Designing a nanobody against Cucurbita cysteine proteinase inhibitor 8-like

Target, cysteine proteinase inhibitor 8-like (possibly one domain of it): MSSVPGGPVPVDPNDPHVRDIGEWAVKEHNKQSGDSLKFLEVVSGSKQIVSGVLYKLVLLVDVGANHHRKYEAKVLEQPWEEPPRKLESFHILLQE

Starting nanobody, numbered sequentially along the chain: EVQLVESGGGLVQAGGSLRLSCVASGINFDLVLMAWYRQPPGNERDWVATILGSKLYYADSVKGRFTVSRDNAKNTLYLQMNSLEPEDTATYYCWDMLRHIWGQGTLVTVSS

In silico complex, binder last:
Amino acid sequence: MSSVPGGPVPVDPNDPHVRDIGEWAVKEHNKQSGDSLKFLEVVSGSKQIVSGVLYKLVLLVDVGANHHRKYEAKVLEQPWEEPPRKLESFHILLQE
Amino acid sequence: EVQLVESGGGLVQAGGSLRLSCVASGINFDLVLMAWYRQPPGNERDWVATILGSKLYYADSVKGRFTVSRDNAKNTLYLQMNSLEPEDTATYYCWDMLRHIWGQGTLVTVSS
């Protein structure tokens, strides 16, 4: 059995798949919470092989009236599961 | 640069078999997390199968009929398709799930 790479590695925020995951995360959060957040872009993030791929993304989000805030989303992608994507966490990033 | 090239598609009668290949080229290529997707005419891409290390996963619609395997020495991922049905008609793509690389696709047409 070949070992998989350990630890998280950086993602390319401009990768179309990464952007798709970020946009999905905001939509899924809205669906679960009743919020009306608007996905703007992926700022940064990492991916890690687990039983699937775990993405941890920093997202720029419009929280209403063109007010921009950063959120952290963790998304587990497992095509063999139902549902094939799960929002593991989604929370606003406060100041440093 | 890394490329994925699928081959082995074609026209086959229902009940027949085909073996698809996905050859990785460019640099040393680790095929640890790879998938097959298919796009039926006029539809979105659907997940078919995934290989993660030694673990194999299949969509319910293909379980028992399709088998994924790989040959790391040849940087090649295979999809063995048996008992083909007209509903299996699609363009088949391999996907490197870590590097986010799609192949160009190979068309499979299953006639009744």

All structures and binding effects here are computed, not measured.

Step 1. Q: The binder's Y57, in CDR2, rests on target W80, while H100, in CDR3, touches target H17 and hydrogen-bonds to D15 and Y55. Does Y57H/H100S improve or worsen predicted binding? A: It worsens it greatly, so the starting design remains the current lead. No reliable bound pose emerges, perhaps because both smaller side chains give up packing surface.

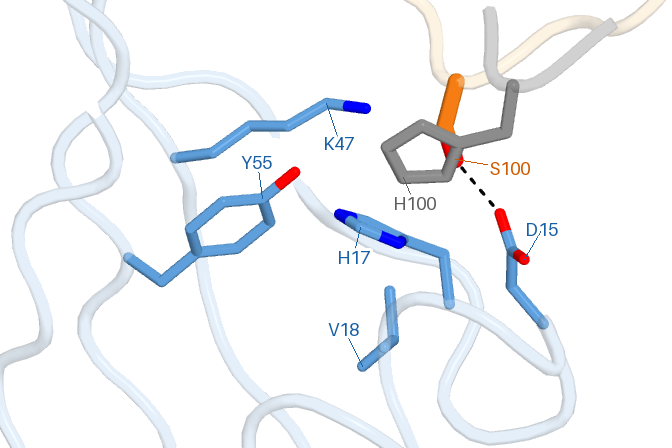
H100S near target D15, H17 and Y55, with the old side chain gray, the new one orange and target residues blue. Dashes in these pictures mark polar contacts in a single prediction; the description keeps to bonds found in a majority of the models.

Step 2. Q: The binder's V32, in CDR1, touches target V4, and R99, in CDR3, has no steady partner. Does V32F/R99K leave binding better or worse than the current lead's? A: Better, by prediction, and both substitutions carry forward. F32 reaches target S3, V4 and I49, K99 grazes target D15, and binder D30 now meets target S2. The larger ring plausibly bridges the target's N-terminal loop and a strand, though K99 may contribute too.

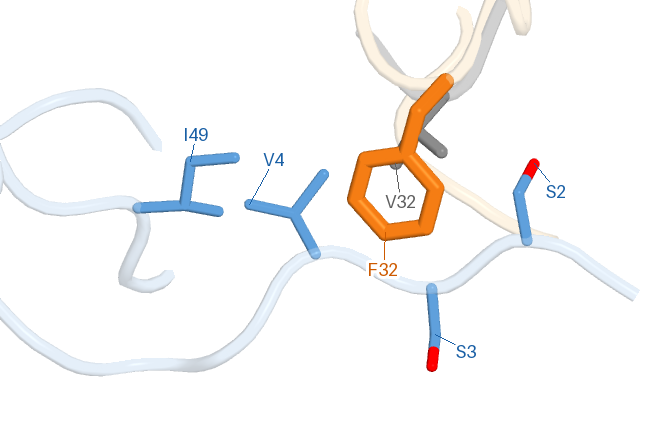
V32F beside target S3, V4 and I49.

Step 3. Q: The binder's T50 and Y57, both in CDR2, lie against target W80. Does the T50P/Y57D variant bind less or more avidly than the current lead? A: Far less avidly, as modelled, with no dependable pose. Proline may distort the backbone, and charged aspartate is a poor partner for a tryptophan ring.

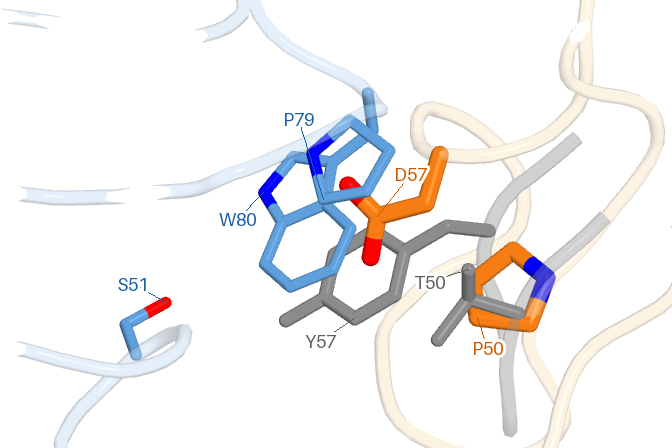
T50P/Y57D overlaid on the earlier pose, near target P79 and W80.

Step 4. Q: Binder Y57 meets target W80, and W95, in CDR3, meets H17 on the target's helix. Is the interaction likely to be reinforced by Y57E/W95Y? A: No, it is predicted to be severely undermined. The complex cannot be placed confidently. Glutamate removes one aromatic surface and tyrosine shrinks another, so either could be responsible.

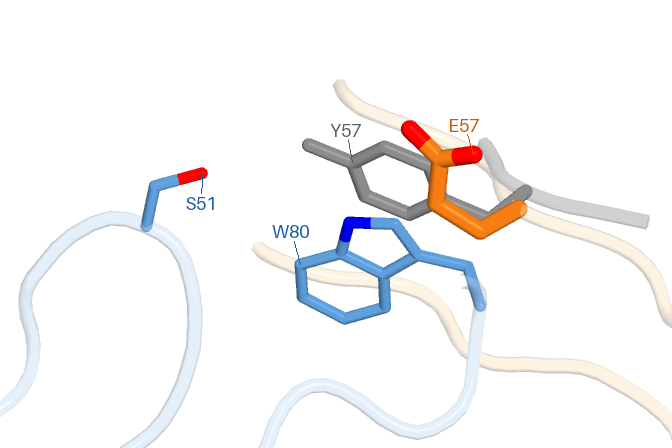
Y57E beside target S51 and W80.

Step 5. Q: Binder F32 covers target S3, V4 and I49, while H100 hydrogen-bonds to target D15 and Y55. Does F32I/H100I improve or worsen binding? A: It sharply worsens predicted binding, leaving no trustworthy pose. Isoleucine's side chain cannot make histidine's hydrogen bonds and lacks phenylalanine's reach, and both losses may matter.

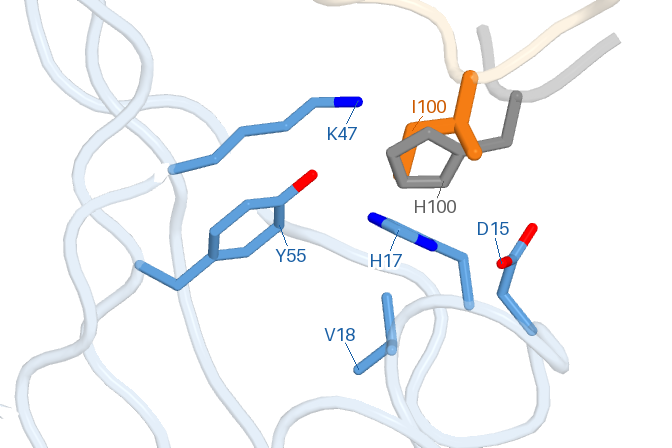
H100I near target D15, H17 and Y55.

Step 6. Q: With binder F32 on target S3, V4 and I49, and Y57 on target W80, does F32D/Y57H leave binding better or worse? A: Much worse, by prediction. D32 only grazes target I49, although H57 still meets W80. The binder gains contacts through L31 and L33 but loses packing on target S2 and S51. A short, charged side chain probably suits the greasy V4 and I49 patch poorly, but H57 may share the blame.

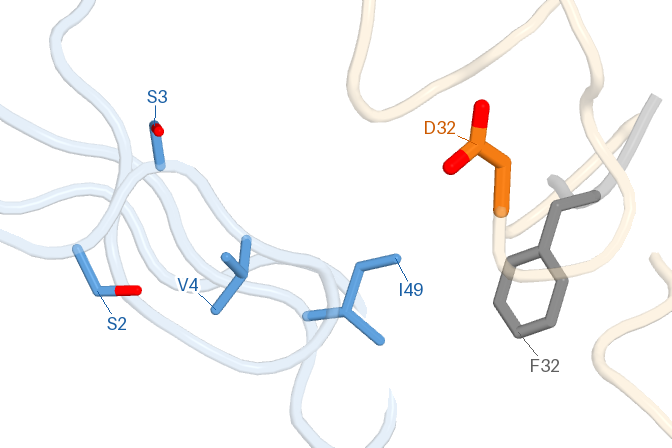
F32D beside target S3, V4 and I49.

Step 7. Q: Binder D30, in CDR1, hydrogen-bonds to target S2, and W95 leans on target H17. Does the D30L/W95K variant bind less or more avidly? A: Far less avidly, as computed. L30 touches S2 without the hydrogen bond, K95 hardly reaches H17, and binder H100 loses its hold on target D15. The tryptophan may help organize this part of CDR3.

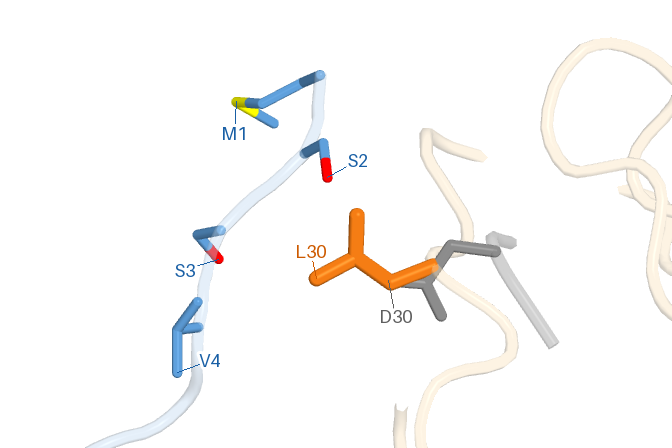
D30L near target S2, S3 and V4.

Step 8. Q: Binder D30 bonds to target S2, while L33, also in CDR1, only brushes target I49 and V53. Is D30N/L33A likely to reinforce the interaction? A: No, it is expected to undermine it. N30 bonds to target S3 instead, and A33 just grazes I49. Binder M97 and H100 gain hydrogen bonds to target K47, but F32 leaves target I49 and M97 leaves target P79. The lost hydrophobic packing may outweigh the gains.

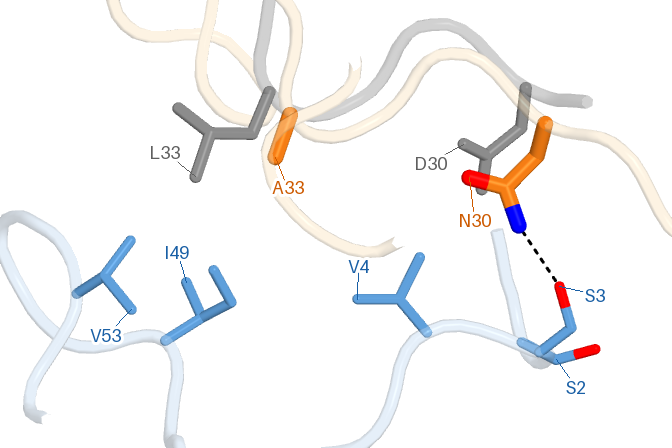
D30N/L33A with target S2, S3, I49 and V53.

Step 9. Q: Binder Y57 rests on target W80, while L98, in CDR3, touches target I49 and makes a backbone hydrogen bond to K47. Does Y57L/L98Q improve or worsen binding? A: It worsens predicted binding greatly, and no convincing pose appears. Losing a ring beside W80 and placing a polar amide beside I49 could both weaken packing.

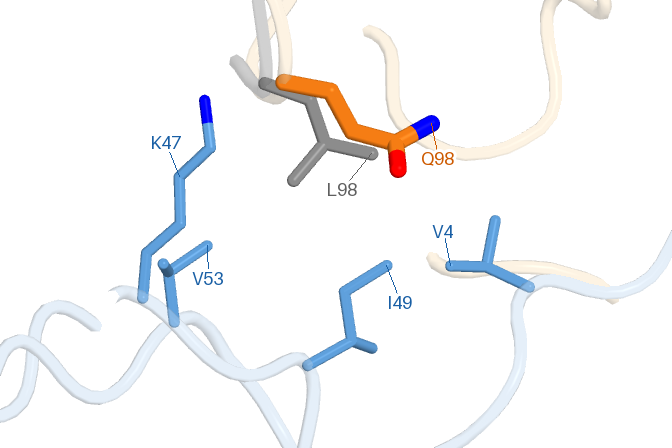
L98Q overlaid on the earlier pose, near target K47, I49 and V53.

Step 10. Q: In the binder's CDR3, M97 touches target P79, and H100 sits among target D15, H17 and Y55. Does M97L/H100N leave binding better or worse? A: Far worse, as modelled, with the pose uncertain. Asparagine can hydrogen-bond but may not span D15 and Y55, and branched leucine may fit less well than flexible methionine.

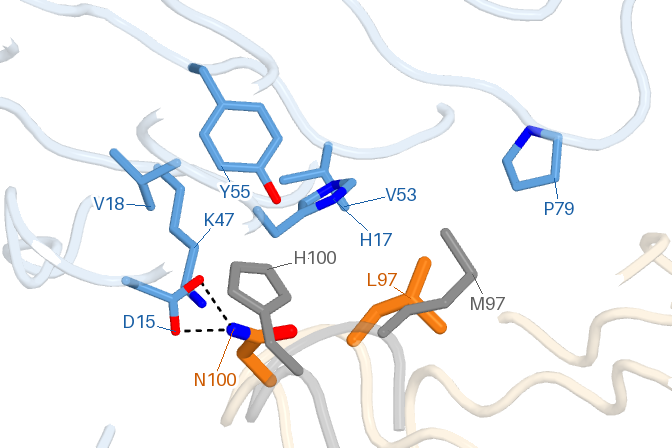
M97L/H100N with target D15, H17, Y55 and P79.

Step 11. Q: With binder Y57 on target W80 and L98 on target I49, does the Y57L/L98I variant bind less or more avidly? A: Much less avidly, by prediction, and without a reliable pose. Both replacements are hydrophobic, which suggests that shape matters too at one or both positions.

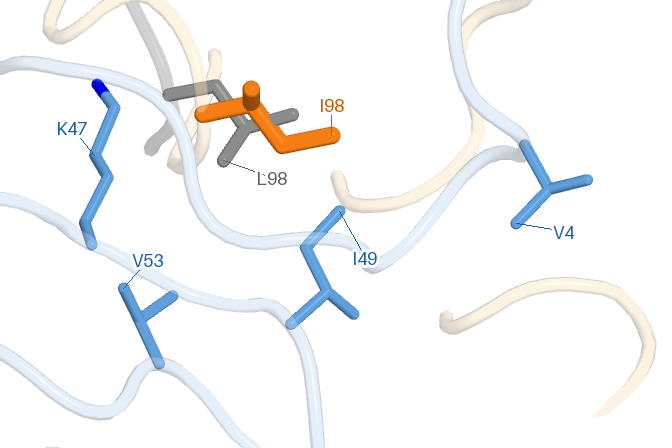
L98I beside target K47, I49 and V53.

Step 12. Q: Binder T50 meets target W80, and L98 meets target K47 and I49. Is the interaction likely to be reinforced by T50S/L98K? A: No, the modelled interaction is badly undermined, with no clear pose. Serine drops a methyl group and lysine brings a positive charge near target K47, either of which could hurt.

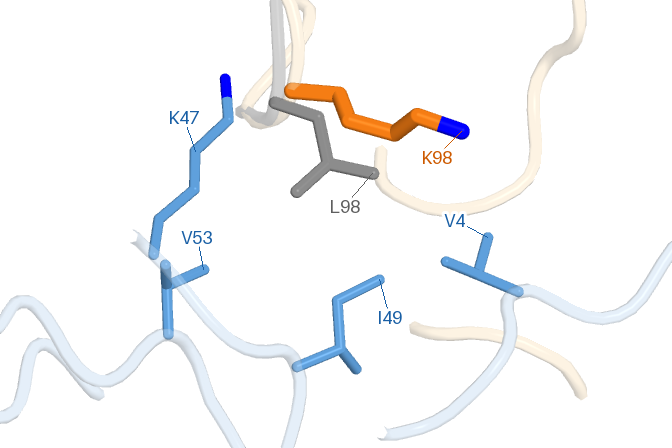
L98K overlaid on the earlier pose, near target K47 and I49.

Step 13. Q: Binder L52, in CDR2, touches target S51, while L98 lies against target I49. Does L52R/L98F improve or worsen binding? A: It worsens computed binding by a wide margin. Both side chains grow, so crowding is possible, but there is no dependable pose to show where.

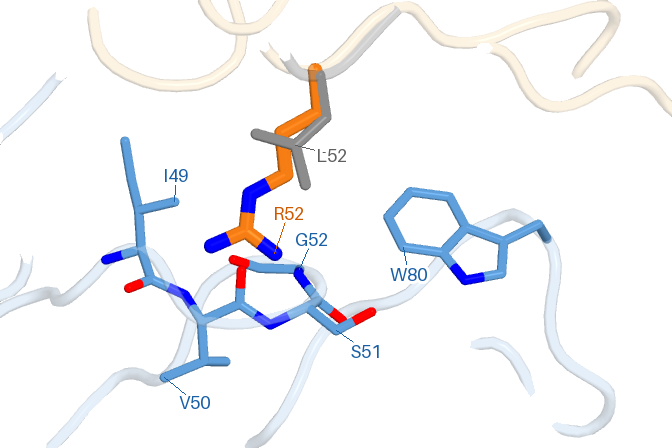
L52R overlaid on the earlier pose, near target I49, S51 and W80.

Step 14. Q: Binder D30 bonds to target S2, and T50 rests on target W80. Does D30N/T50I leave binding better or worse? A: Far worse, by prediction, and the pose is unresolved. D30N was part of a milder loss in step 8, hinting that bulkier isoleucine fits poorly beside W80.

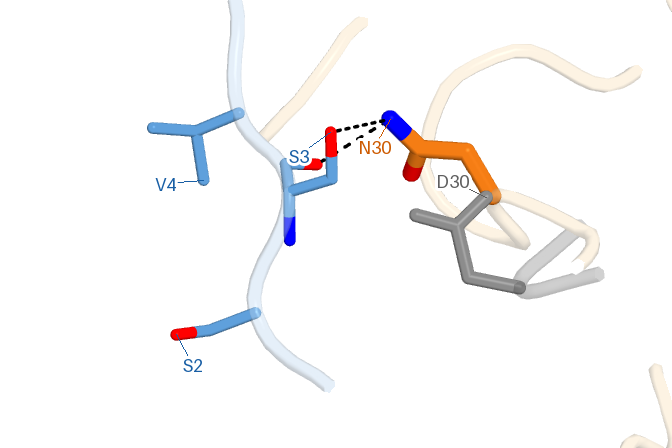
D30N beside target S2, S3 and V4.

Step 15. Q: Binder L56, in CDR2, has no steady partner, while L98 meets target K47 and I49. Does the L56T/L98F variant bind less or more avidly? A: More avidly, as predicted, and it becomes the current lead. F98 keeps the backbone hydrogen bond and spreads over target V9, K47, Q48, I49 and V53. Binder L33 gains packing on target I49, and M97 on target V53 and E77, while D30 leaves target S2. T56 still has no steady contact, so the broad ring is the likelier cause, though it is never tested alone. That also casts suspicion on L52R in step 13.

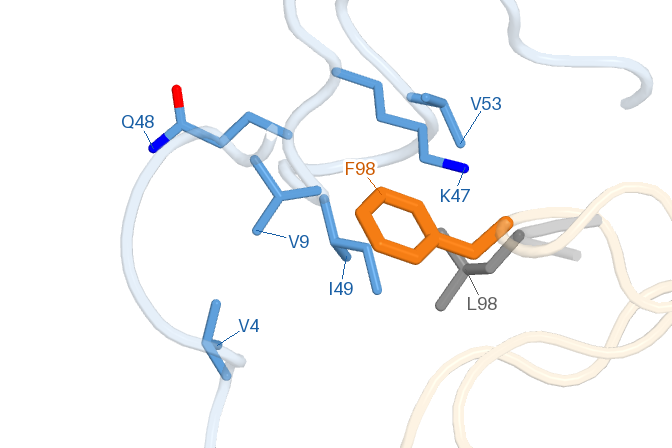
L98F among target V9, K47, Q48, I49 and V53.

Step 16. Q: Binder T50 touches target W80, and F98 covers the target's strands around I49. Is T50F/F98E likely to reinforce the interaction? A: No, it is predicted to undermine it severely, leaving no credible pose. Glutamate probably suits that largely hydrophobic patch poorly, and a ring at position 50 may crowd W80.

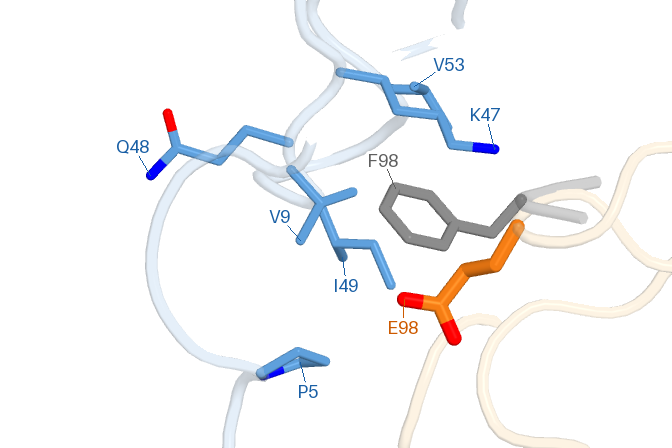
F98E overlaid on the earlier pose, near target V9, K47, I49 and V53.

Step 17. Q: Binder D30 now lacks a steady partner, while Y57 still meets target W80. Does D30G/Y57I improve or worsen binding? A: It greatly worsens predicted binding. G30 has no steady partner either and I57 still touches W80, so the contacts do not explain the drop.

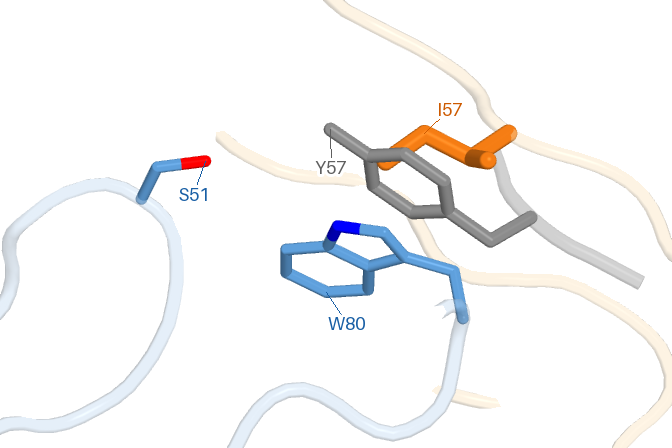
Y57I beside target S51 and W80.

Step 18. Q: Binder F32 spans target S3, V4, P5 and I49, and L33 also touches I49. Does F32L/L33I leave binding better or worse? A: Neither; predicted binding looks about equal, and the current lead stays. L32 keeps only P5, I33 reaches target I49, G52 and V53, and binder M97 loses target E77. Gains at position 33 may offset losses at 32.

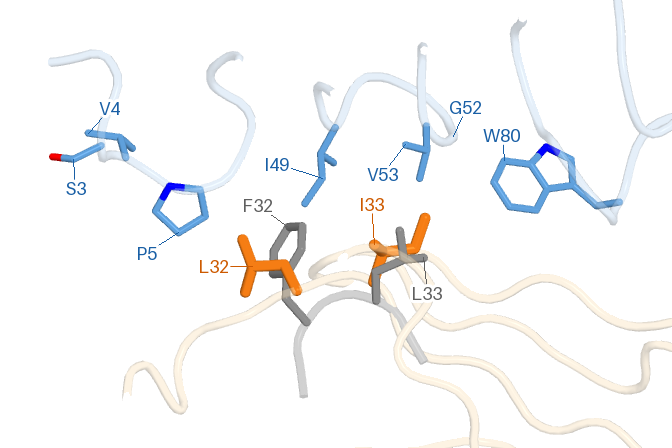
F32L/L33I with target V4, P5, I49, G52 and V53.

The best design comes from step 15 and carries V32F/L56T/L98F/R99K. It is predicted to bind far better than the start, with a confidently modelled interface.

Final nanobody: EVQLVESGGGLVQAGGSLRLSCVASGINFDLFLMAWYRQPPGNERDWVATILGSKTYYADSVKGRFTVSRDNAKNTLYLQMNSLEPEDTATYYCWDMFKHIWGQGTLVTVSS

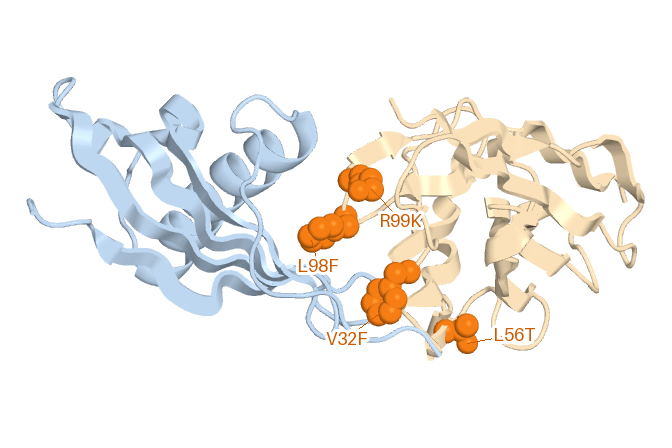
The final complex, with the target pale blue, the binder pale orange and side chains that differ from the start as orange spheres.

The predictions favor broad hydrophobic coverage around target I49. Phenylalanine at binder position 98 supplies it alongside a backbone hydrogen bond to target K47. F32 with L33 extends it to the target's N-terminal loop, and L32 with I33 does about as well. Around target P79 and W80, the favored binder has aromatic Y57 and framework W47, compact T50 and flexible M97, with L52 on nearby target S51. Near the target's helix, it keeps W95 against target H17 and H100 hydrogen-bonded to target D15 and Y55.

The predictions argue against charged side chains at binder positions 32, 52, 57, 95 and 98. Every variant replacing T50, Y57, W95 or H100 also fares far worse, even with similar residues. Because substitutions always come in pairs, these preferences are inferences, not isolated effects.